# Designing a minibinder against a Planctomycetaceae zinc-finger protein

The target is a transcription factor zinc-finger domain-containing protein from Planctomycetaceae.

Target sequence: MGSVEMTCGCGFRFLNSTDNRSYVAHWIADQDLDEFWGHIDNAIEKSGPSAREKEAACMNLRRLLLSARQTIWQCPECGQVRLNDPDDPAGNTHAFQPESDSPRNILKSRKLKSR

Starting binder sequence: MKRKFTVFLRVEKGGRRESKEIHVRETSAKEAALRAYHIVMELLGAERVTAAAAVKDGELTFVDPEDLPYDPDFLRR

In silico complex, binder last:
């Protein structure tokens, strides 16, 4: 049921997937990180005590993350890296070629350590 | 008519609580949540959805999971 988000010049089709794709990652401009952490701190400190109120705060944090984050893709077939351009009204991406012998899977999960 | 929504869902699967982010094109926040609900239940193996919210153009709309009727043919239409 996935739709195609875009196609690499080599023919690989990036799916507009629901989640868990090894060829997609997300990034936040460094200039936005302090504000984003501030929103997290406020949600923890100022949300109401009920389970419903905490869930609403968590959903608002997800909305804020969505507004601040940008997307990066790496084609698993040829290694081309693409970045979205948040200022492009047509939604075009910018492509960057990897150096020779670069890995084609640099965006794969690193597994977060829980402690 | 159809617009891109990002739907956030809290689901129960295999005795665990998980968070899902589903991208759909639909005509409203409720329709987006309904489609995402069916995707997680039928394609991703969720057993229950306990919270849903849809986002379009920075606007968050909560959708009560109890307002999302299950239709086993939904994704086949």

All structures and binding outcomes here are computed predictions, not laboratory measurements.

## The binder's sheet face and strand 2

What happens when the starting binder takes L43F+A53V, in helix 1 and strand 3?

The modelled interface deteriorates sharply, so the starting design remains the running best. Binder A53 rests against target M59, while binder L43 has no stable contact. The variant cannot be placed reliably on the target. Valine may crowd the methionine, but the two mutations' effects cannot be separated.

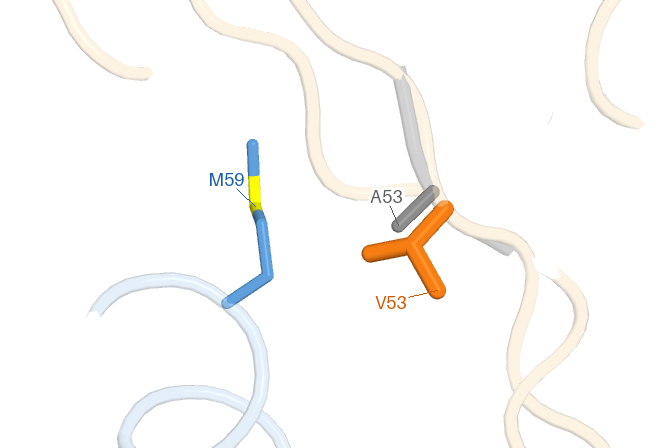
A53V beside target M59, with the old side chain in gray, the new one in orange and the target in blue. Only one of the repeated predictions is pictured each time, with dashes for its possible hydrogen bonds; some don't hold up in repeat predictions, and the text doesn't count them.

How does E21L, in strand 2, fare?

It underperforms by a wide margin in silico. Binder E21 forms a salt bridge with target R69, and with leucine there, no dependable binding arrangement emerges. Leucine cannot pair with a positive charge, which suggests that the acidic group helps hold this strand against the target.

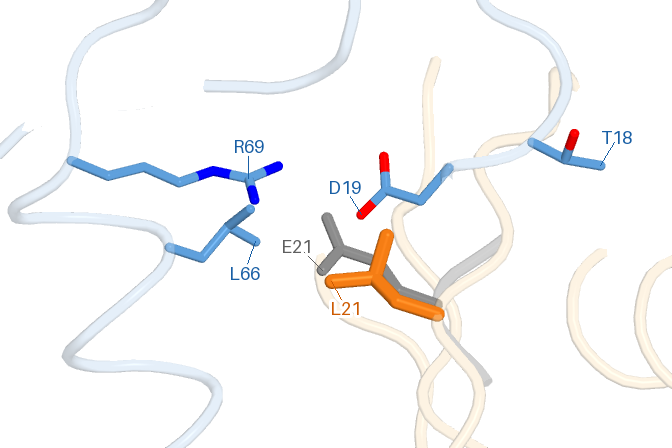
E21L with target T18, D19, L66 and R69.

What does H23Y+L43E do in strand 2 and helix 1?

It performs about the same in silico and is not kept. Binder H23 only grazes the target, whereas tyrosine lies against target N16, S17 and T18, pairs its backbone with S17 and hydrogen-bonds to R69. Binder E21 gains backbone pairing with target D19, though their negative charges draw close, possibly offsetting the gains. Binder position 43 stays unengaged.

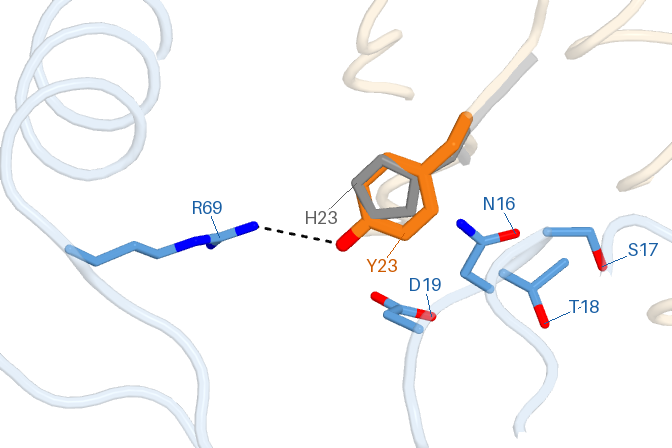
H23Y with target N16, S17, T18, D19 and R69.

What follows from F8Y+E21A, in strands 1 and 2?

The pair is expected to reduce affinity greatly, and no reliable complex is predicted. Binder F8 sits against target M59, R62 and L66. Tyrosine adds a hydroxyl to that ring, while alanine removes the salt bridge to target R69. Given E21L, the lost charge could be explanation enough, leaving the hydroxyl's effect unknown.

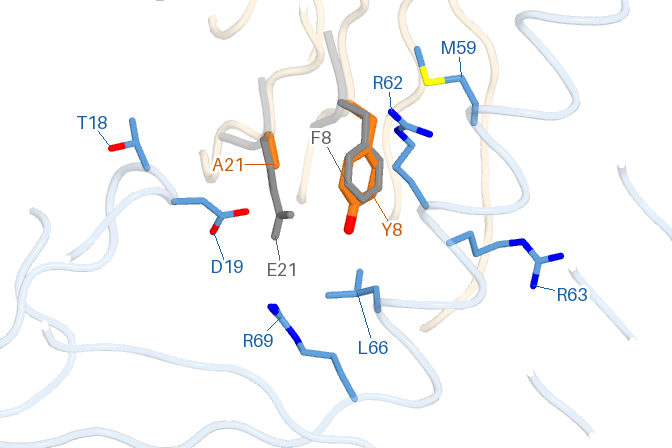
F8Y+E21A with target residues including M59, R62, L66 and R69.

How does A52G, in strand 3, compare with the running best?

The prediction hardly moves, and the mutation is set aside. Alanine and glycine both just brush target M59, so the methyl group probably contributes little. Elsewhere, binder H23 gains a backbone hydrogen bond with target S17, without evident benefit.

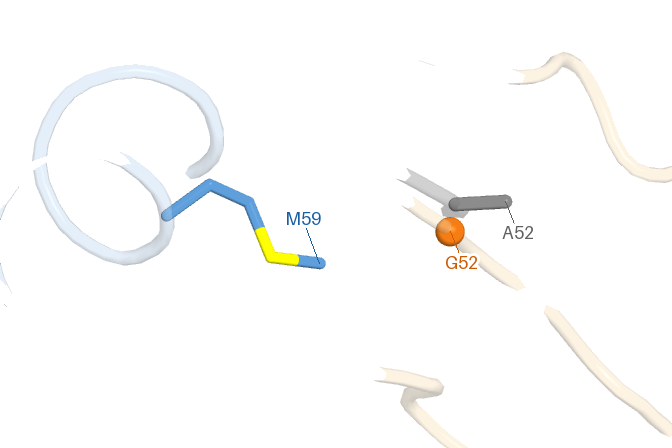
A52G beside target M59.

What is the effect of L60Y in strand 4?

The modelled interface holds level, and leucine stays. Binder L60 touches target M59 and R63; tyrosine leaves M59 but remains against R63 and hydrogen-bonds to its backbone. Other contacts shift: binder R17 gains a salt bridge with target E55, and binder R10 reaches target C58 and M59, while binder T6 and A53 lose their contacts. These changes may cancel out.

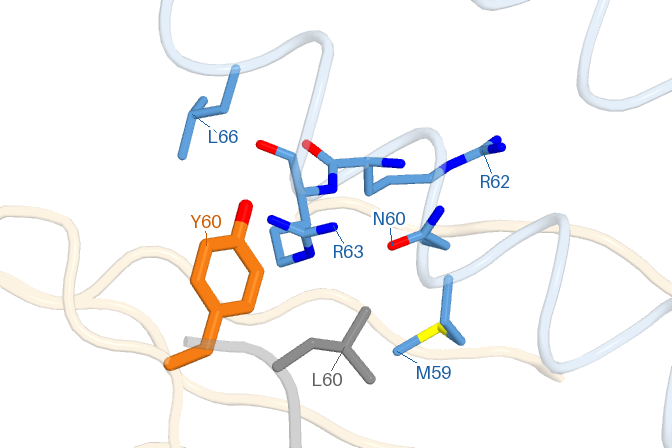
L60Y with target M59, N60, R62, R63 and L66.

How does the binder respond to F8D+I22H, in strands 1 and 2?

It underperforms heavily in silico, with no trustworthy placement on the target. Binder I22 has no lasting contact to lose, but F8D exchanges the ring lying on target M59, R62 and L66 for a short, charged group. The cost of burying that charge is a plausible cause, although I22H could also contribute.

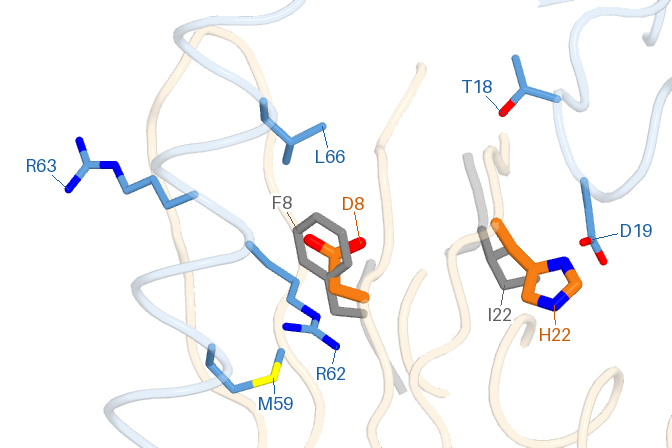
F8D+I22H with target residues including T18, M59, R62 and L66.

What comes of K20R in strand 2?

The modelled interface improves greatly, and this variant becomes the running best. Lysine and arginine both form a salt bridge with target D19. The difference appears next door, where binder E21 now settles against target D19 and hydrogen-bonds to it through the backbone. Arginine's broad, flat charged group may hold the aspartate in a position that favors this pairing.

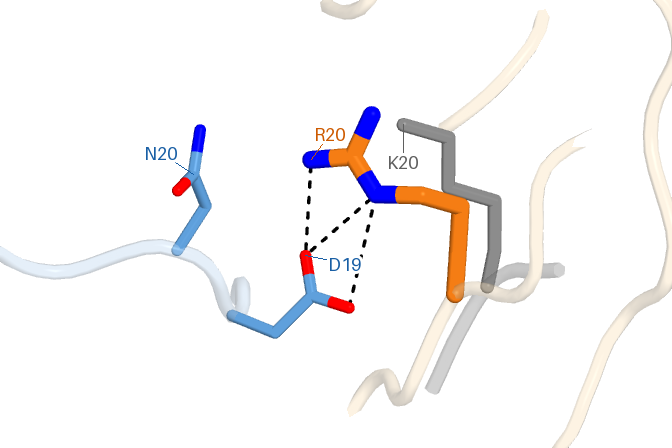
K20R with target D19 and N20.

## The binder's nonpolar patch and helix 1

With K20R carried forward, what does F8L+A51F+V55I do in strands 1 and 3?

A large loss of affinity is expected, and the variant's position on the target is uncertain. Beforehand, binder F8 meets target M59, R62 and L66, binder A51 meets target E55, and binder V55 meets target R63 and L66. All the replacements are nonpolar, so shape probably matters here, though no single mutation can be blamed.

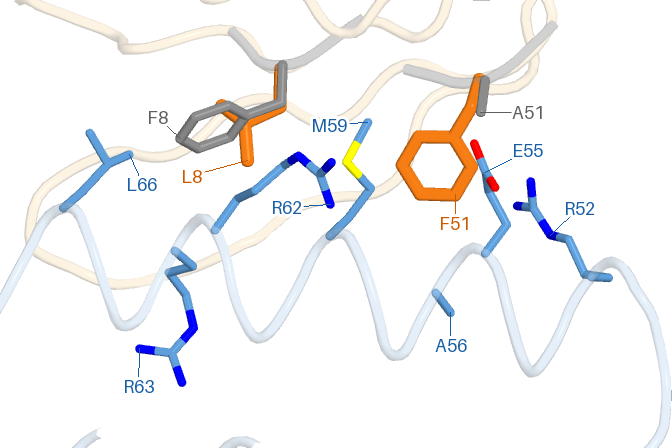
F8L+A51F with target residues including E55, M59, R62 and L66.

How does L60M fare in strand 4?

It underperforms the running best in silico. Methionine touches target M59, N60 and R63, just as leucine does in this background, so the contacts do not explain the decline.

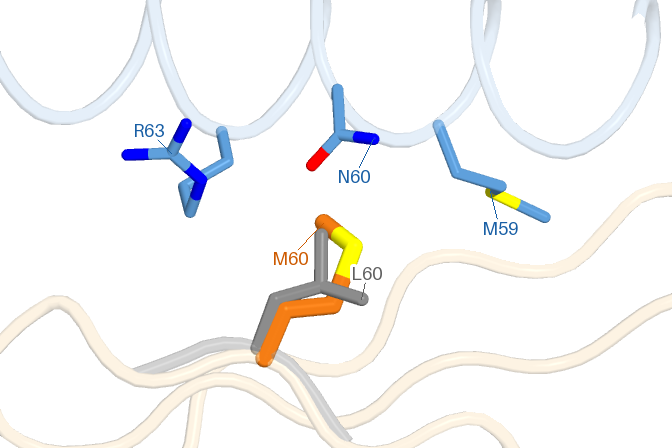
L60M with target M59, N60 and R63.

What changes with L43V in helix 1?

Predicted affinity is essentially unchanged, and leucine is retained. In the running best, binder L43 reaches target M1, a contact that the shorter valine gives up. That contact with the end of the target chain therefore seems dispensable.

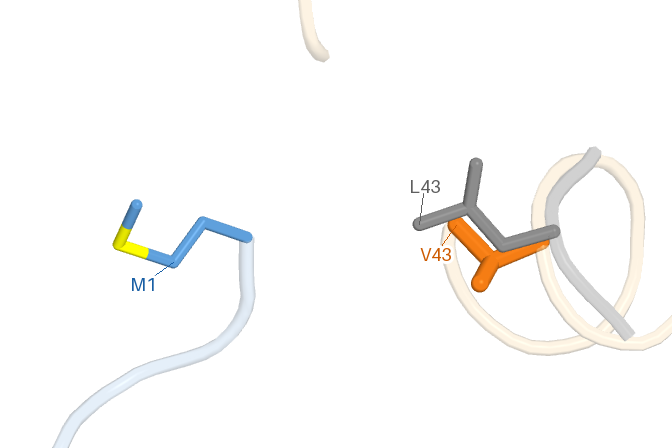
L43V beside target M1.

What is the result of V55L+F62V, in strands 3 and 4?

The modelled interface deteriorates severely, leaving no credible bound arrangement. Binder V55 lies against target R63 and L66, and binder F62 covers target A56 and M59. Lengthening one side chain while shortening the other may spoil the sheet's fit to the target's helical surface, but neither is tested alone.

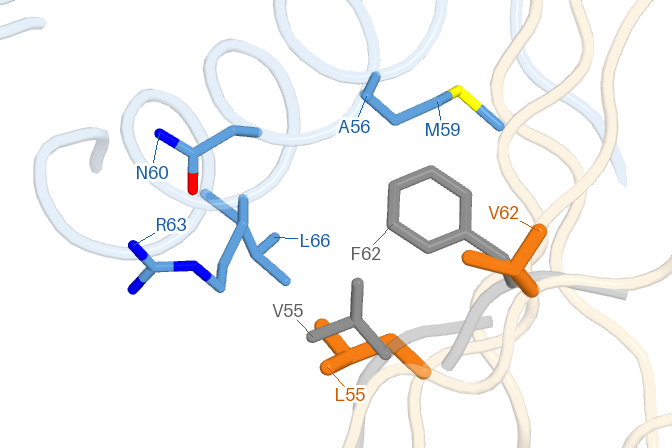
V55L+F62V with target A56, M59, N60, R63 and L66.

How does T6S+L43I+A51I, spanning strand 1, helix 1 and strand 3, perform?

In silico, it falls far behind the running best. Serine preserves the contact with target L66, and binder I43 loses target M1, as valine did harmlessly. Binder I51 touches target M59 as well as E55. Meanwhile, binder R10 loses its packing and salt bridge with target E55, and binder E21 no longer rests on target D19. Bulk at position 51 may displace binder R10, though this variant does not isolate that effect.

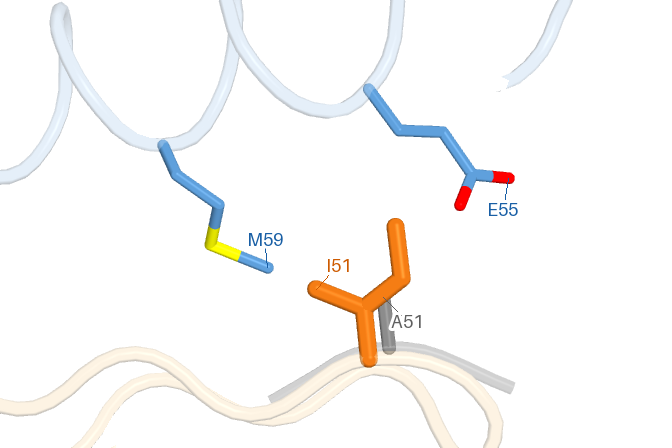
A51I with target E55 and M59.

What happens with K4R+F8P, both in strand 1?

The combination is expected to reduce affinity steeply and gives no well-defined complex. Binder K4, which initially paired with target E5, has no persistent contact in the running best. Proline is the likelier cause: it removes the ring facing target M59, R62 and L66, and it lacks the backbone NH that strands use to pair.

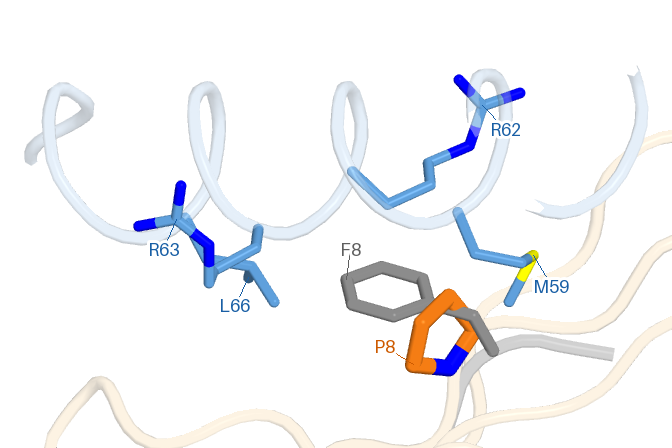
F8P with target M59, R62, R63 and L66.

## The edges of the interface

What does H23S do in strand 2?

The variant matches the running best in silico and is not adopted. Binder H23 by now lies against target N16 and S17 and shares a backbone hydrogen bond with S17. Serine keeps only that bond. Together with the earlier tyrosine variant, this suggests that side-chain identity matters little here.

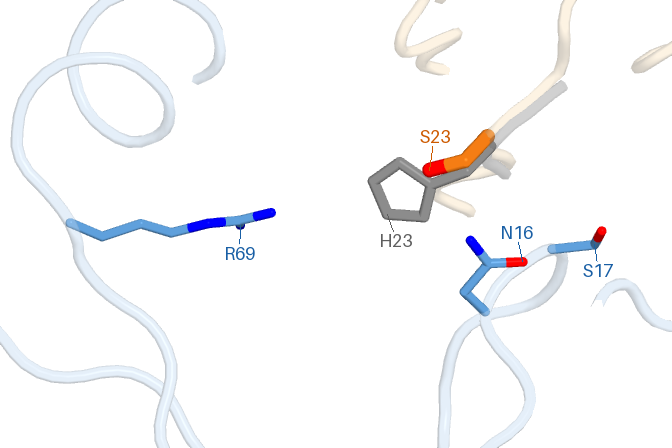
H23S with target N16, S17 and R69.

How does A51S+G58N, in strand 3 and a loop, compare?

It outperforms the running best in silico, and both mutations are carried forward. Serine keeps alanine's contact with target E55 and adds a hydrogen bond to it. Binder G58 scarcely reaches target R63, whereas asparagine leans on it and forms a hydrogen bond. Small polar groups plausibly suit these charged partners, but either mutation, or both, could supply the gain.

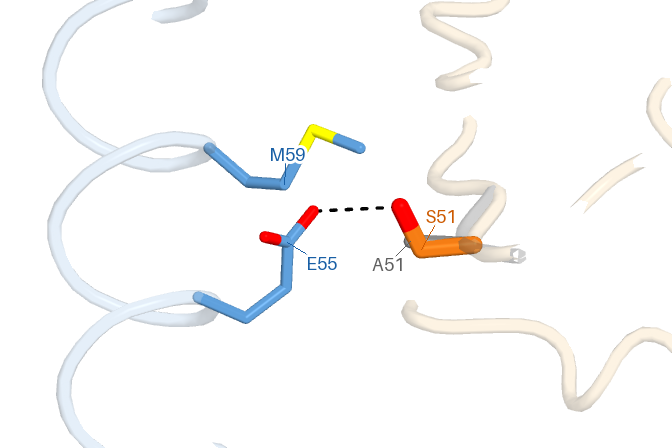
A51S with target E55 and M59.

## The strands facing the target's helical surface

What follows from R10Y+I22V+F62I, in strands 1, 2 and 4?

The set is expected to enhance affinity and becomes the running best. Binder R10 has a salt bridge with target E55 but sits near the like charge of target R62. Tyrosine lies across target E55, M59 and R62 and hydrogen-bonds to R62.

The other mutations trim contacts. I22V trades target T18 for a faint touch on S17, and F62I keeps target A56 but gives up M59. Binder F8 also loses target M59. Tyrosine's broader packing and the relief of repulsion may account for the gain, but the outcome belongs to all three mutations together.

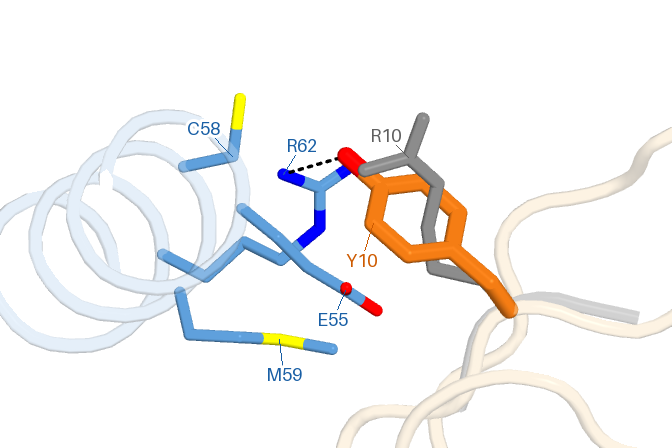
R10Y with target E55, C58, M59 and R62.

What is the effect of L9F+L60R, in strands 1 and 4?

The modelled interface deteriorates drastically, and the binder has no dependable placement. Binder L60 lies against target M59, N60 and R63, so an arginine there may be repelled by R63. Binder L9 only skims target M59, but a larger ring could disturb the binder's own fold. Either explanation remains possible.

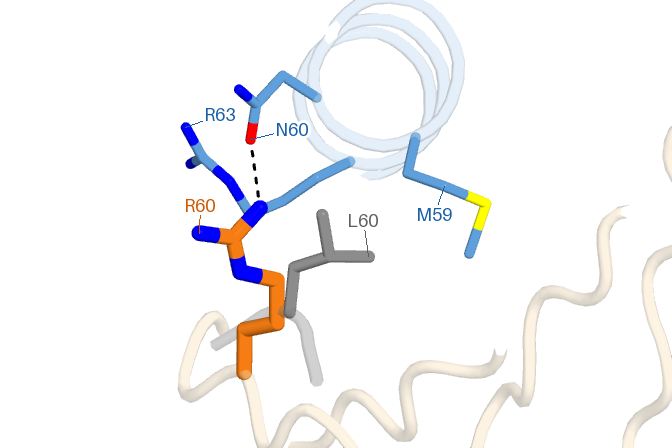
L60R with target M59, N60 and R63.

How does F8V fare in strand 1?

It underperforms in silico and is not kept. In this background, binder F8 contacts target R62 and L66. Valine retains R62 and picks up target M59 but no longer reaches L66, suggesting that the ring's size and reach are useful.

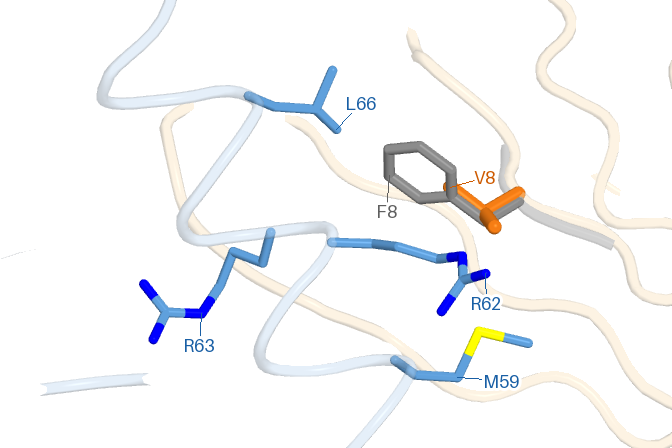
F8V with target M59, R62, R63 and L66.

## The interface as a whole

The best design overall carries R10Y+K20R+I22V+A51S+G58N+F62I and far outperforms the starting binder in silico.

Final binder sequence: MKRKFTVFLYVEKGGRRESREVHVRETSAKEAALRAYHIVMELLGAERVTSAAAVKDNELTIVDPEDLPYDPDFLRR

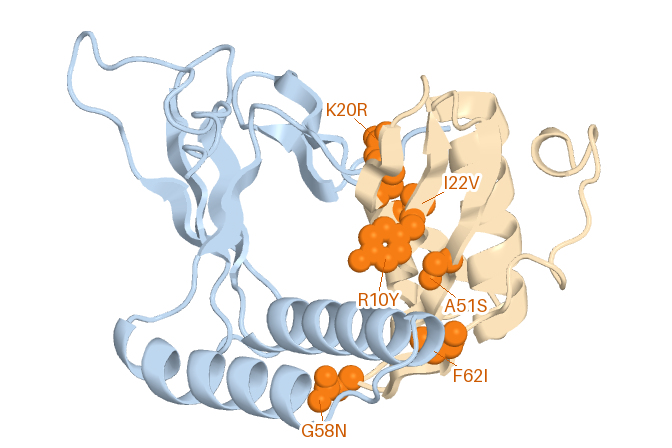
The final complex, with the target in pale blue, the binder in pale orange and side chains that differ from the start as orange spheres.

What does this target want from a binder? The predictions favor complementary charges along strand 2: arginine at binder position 20 for target D19, and glutamate at 21 for target R69, alongside backbone pairing with target S17 and D19. Single mutations support both charged choices.

Against the target's helical surface, they favor a closely fitted nonpolar patch made of binder F8, A53, V55, L60 and I62. Around it, they favor neutral hydrogen-bonding side chains: binder Y10 for target R62, binder S51 for target E55, and binder N58 for target R63. Support for these three, and for binder I62, comes only from combined mutations.

Binder positions 23, 43 and 52 tolerate some change, and position 60 accepts tyrosine. The predictions disfavor losing the acid at 21, removing the ring at 8, or placing methionine at 60. Less certainly, because other mutations accompany them, they also argue against arginine at 60 and added nonpolar bulk at 51, 53 or 55.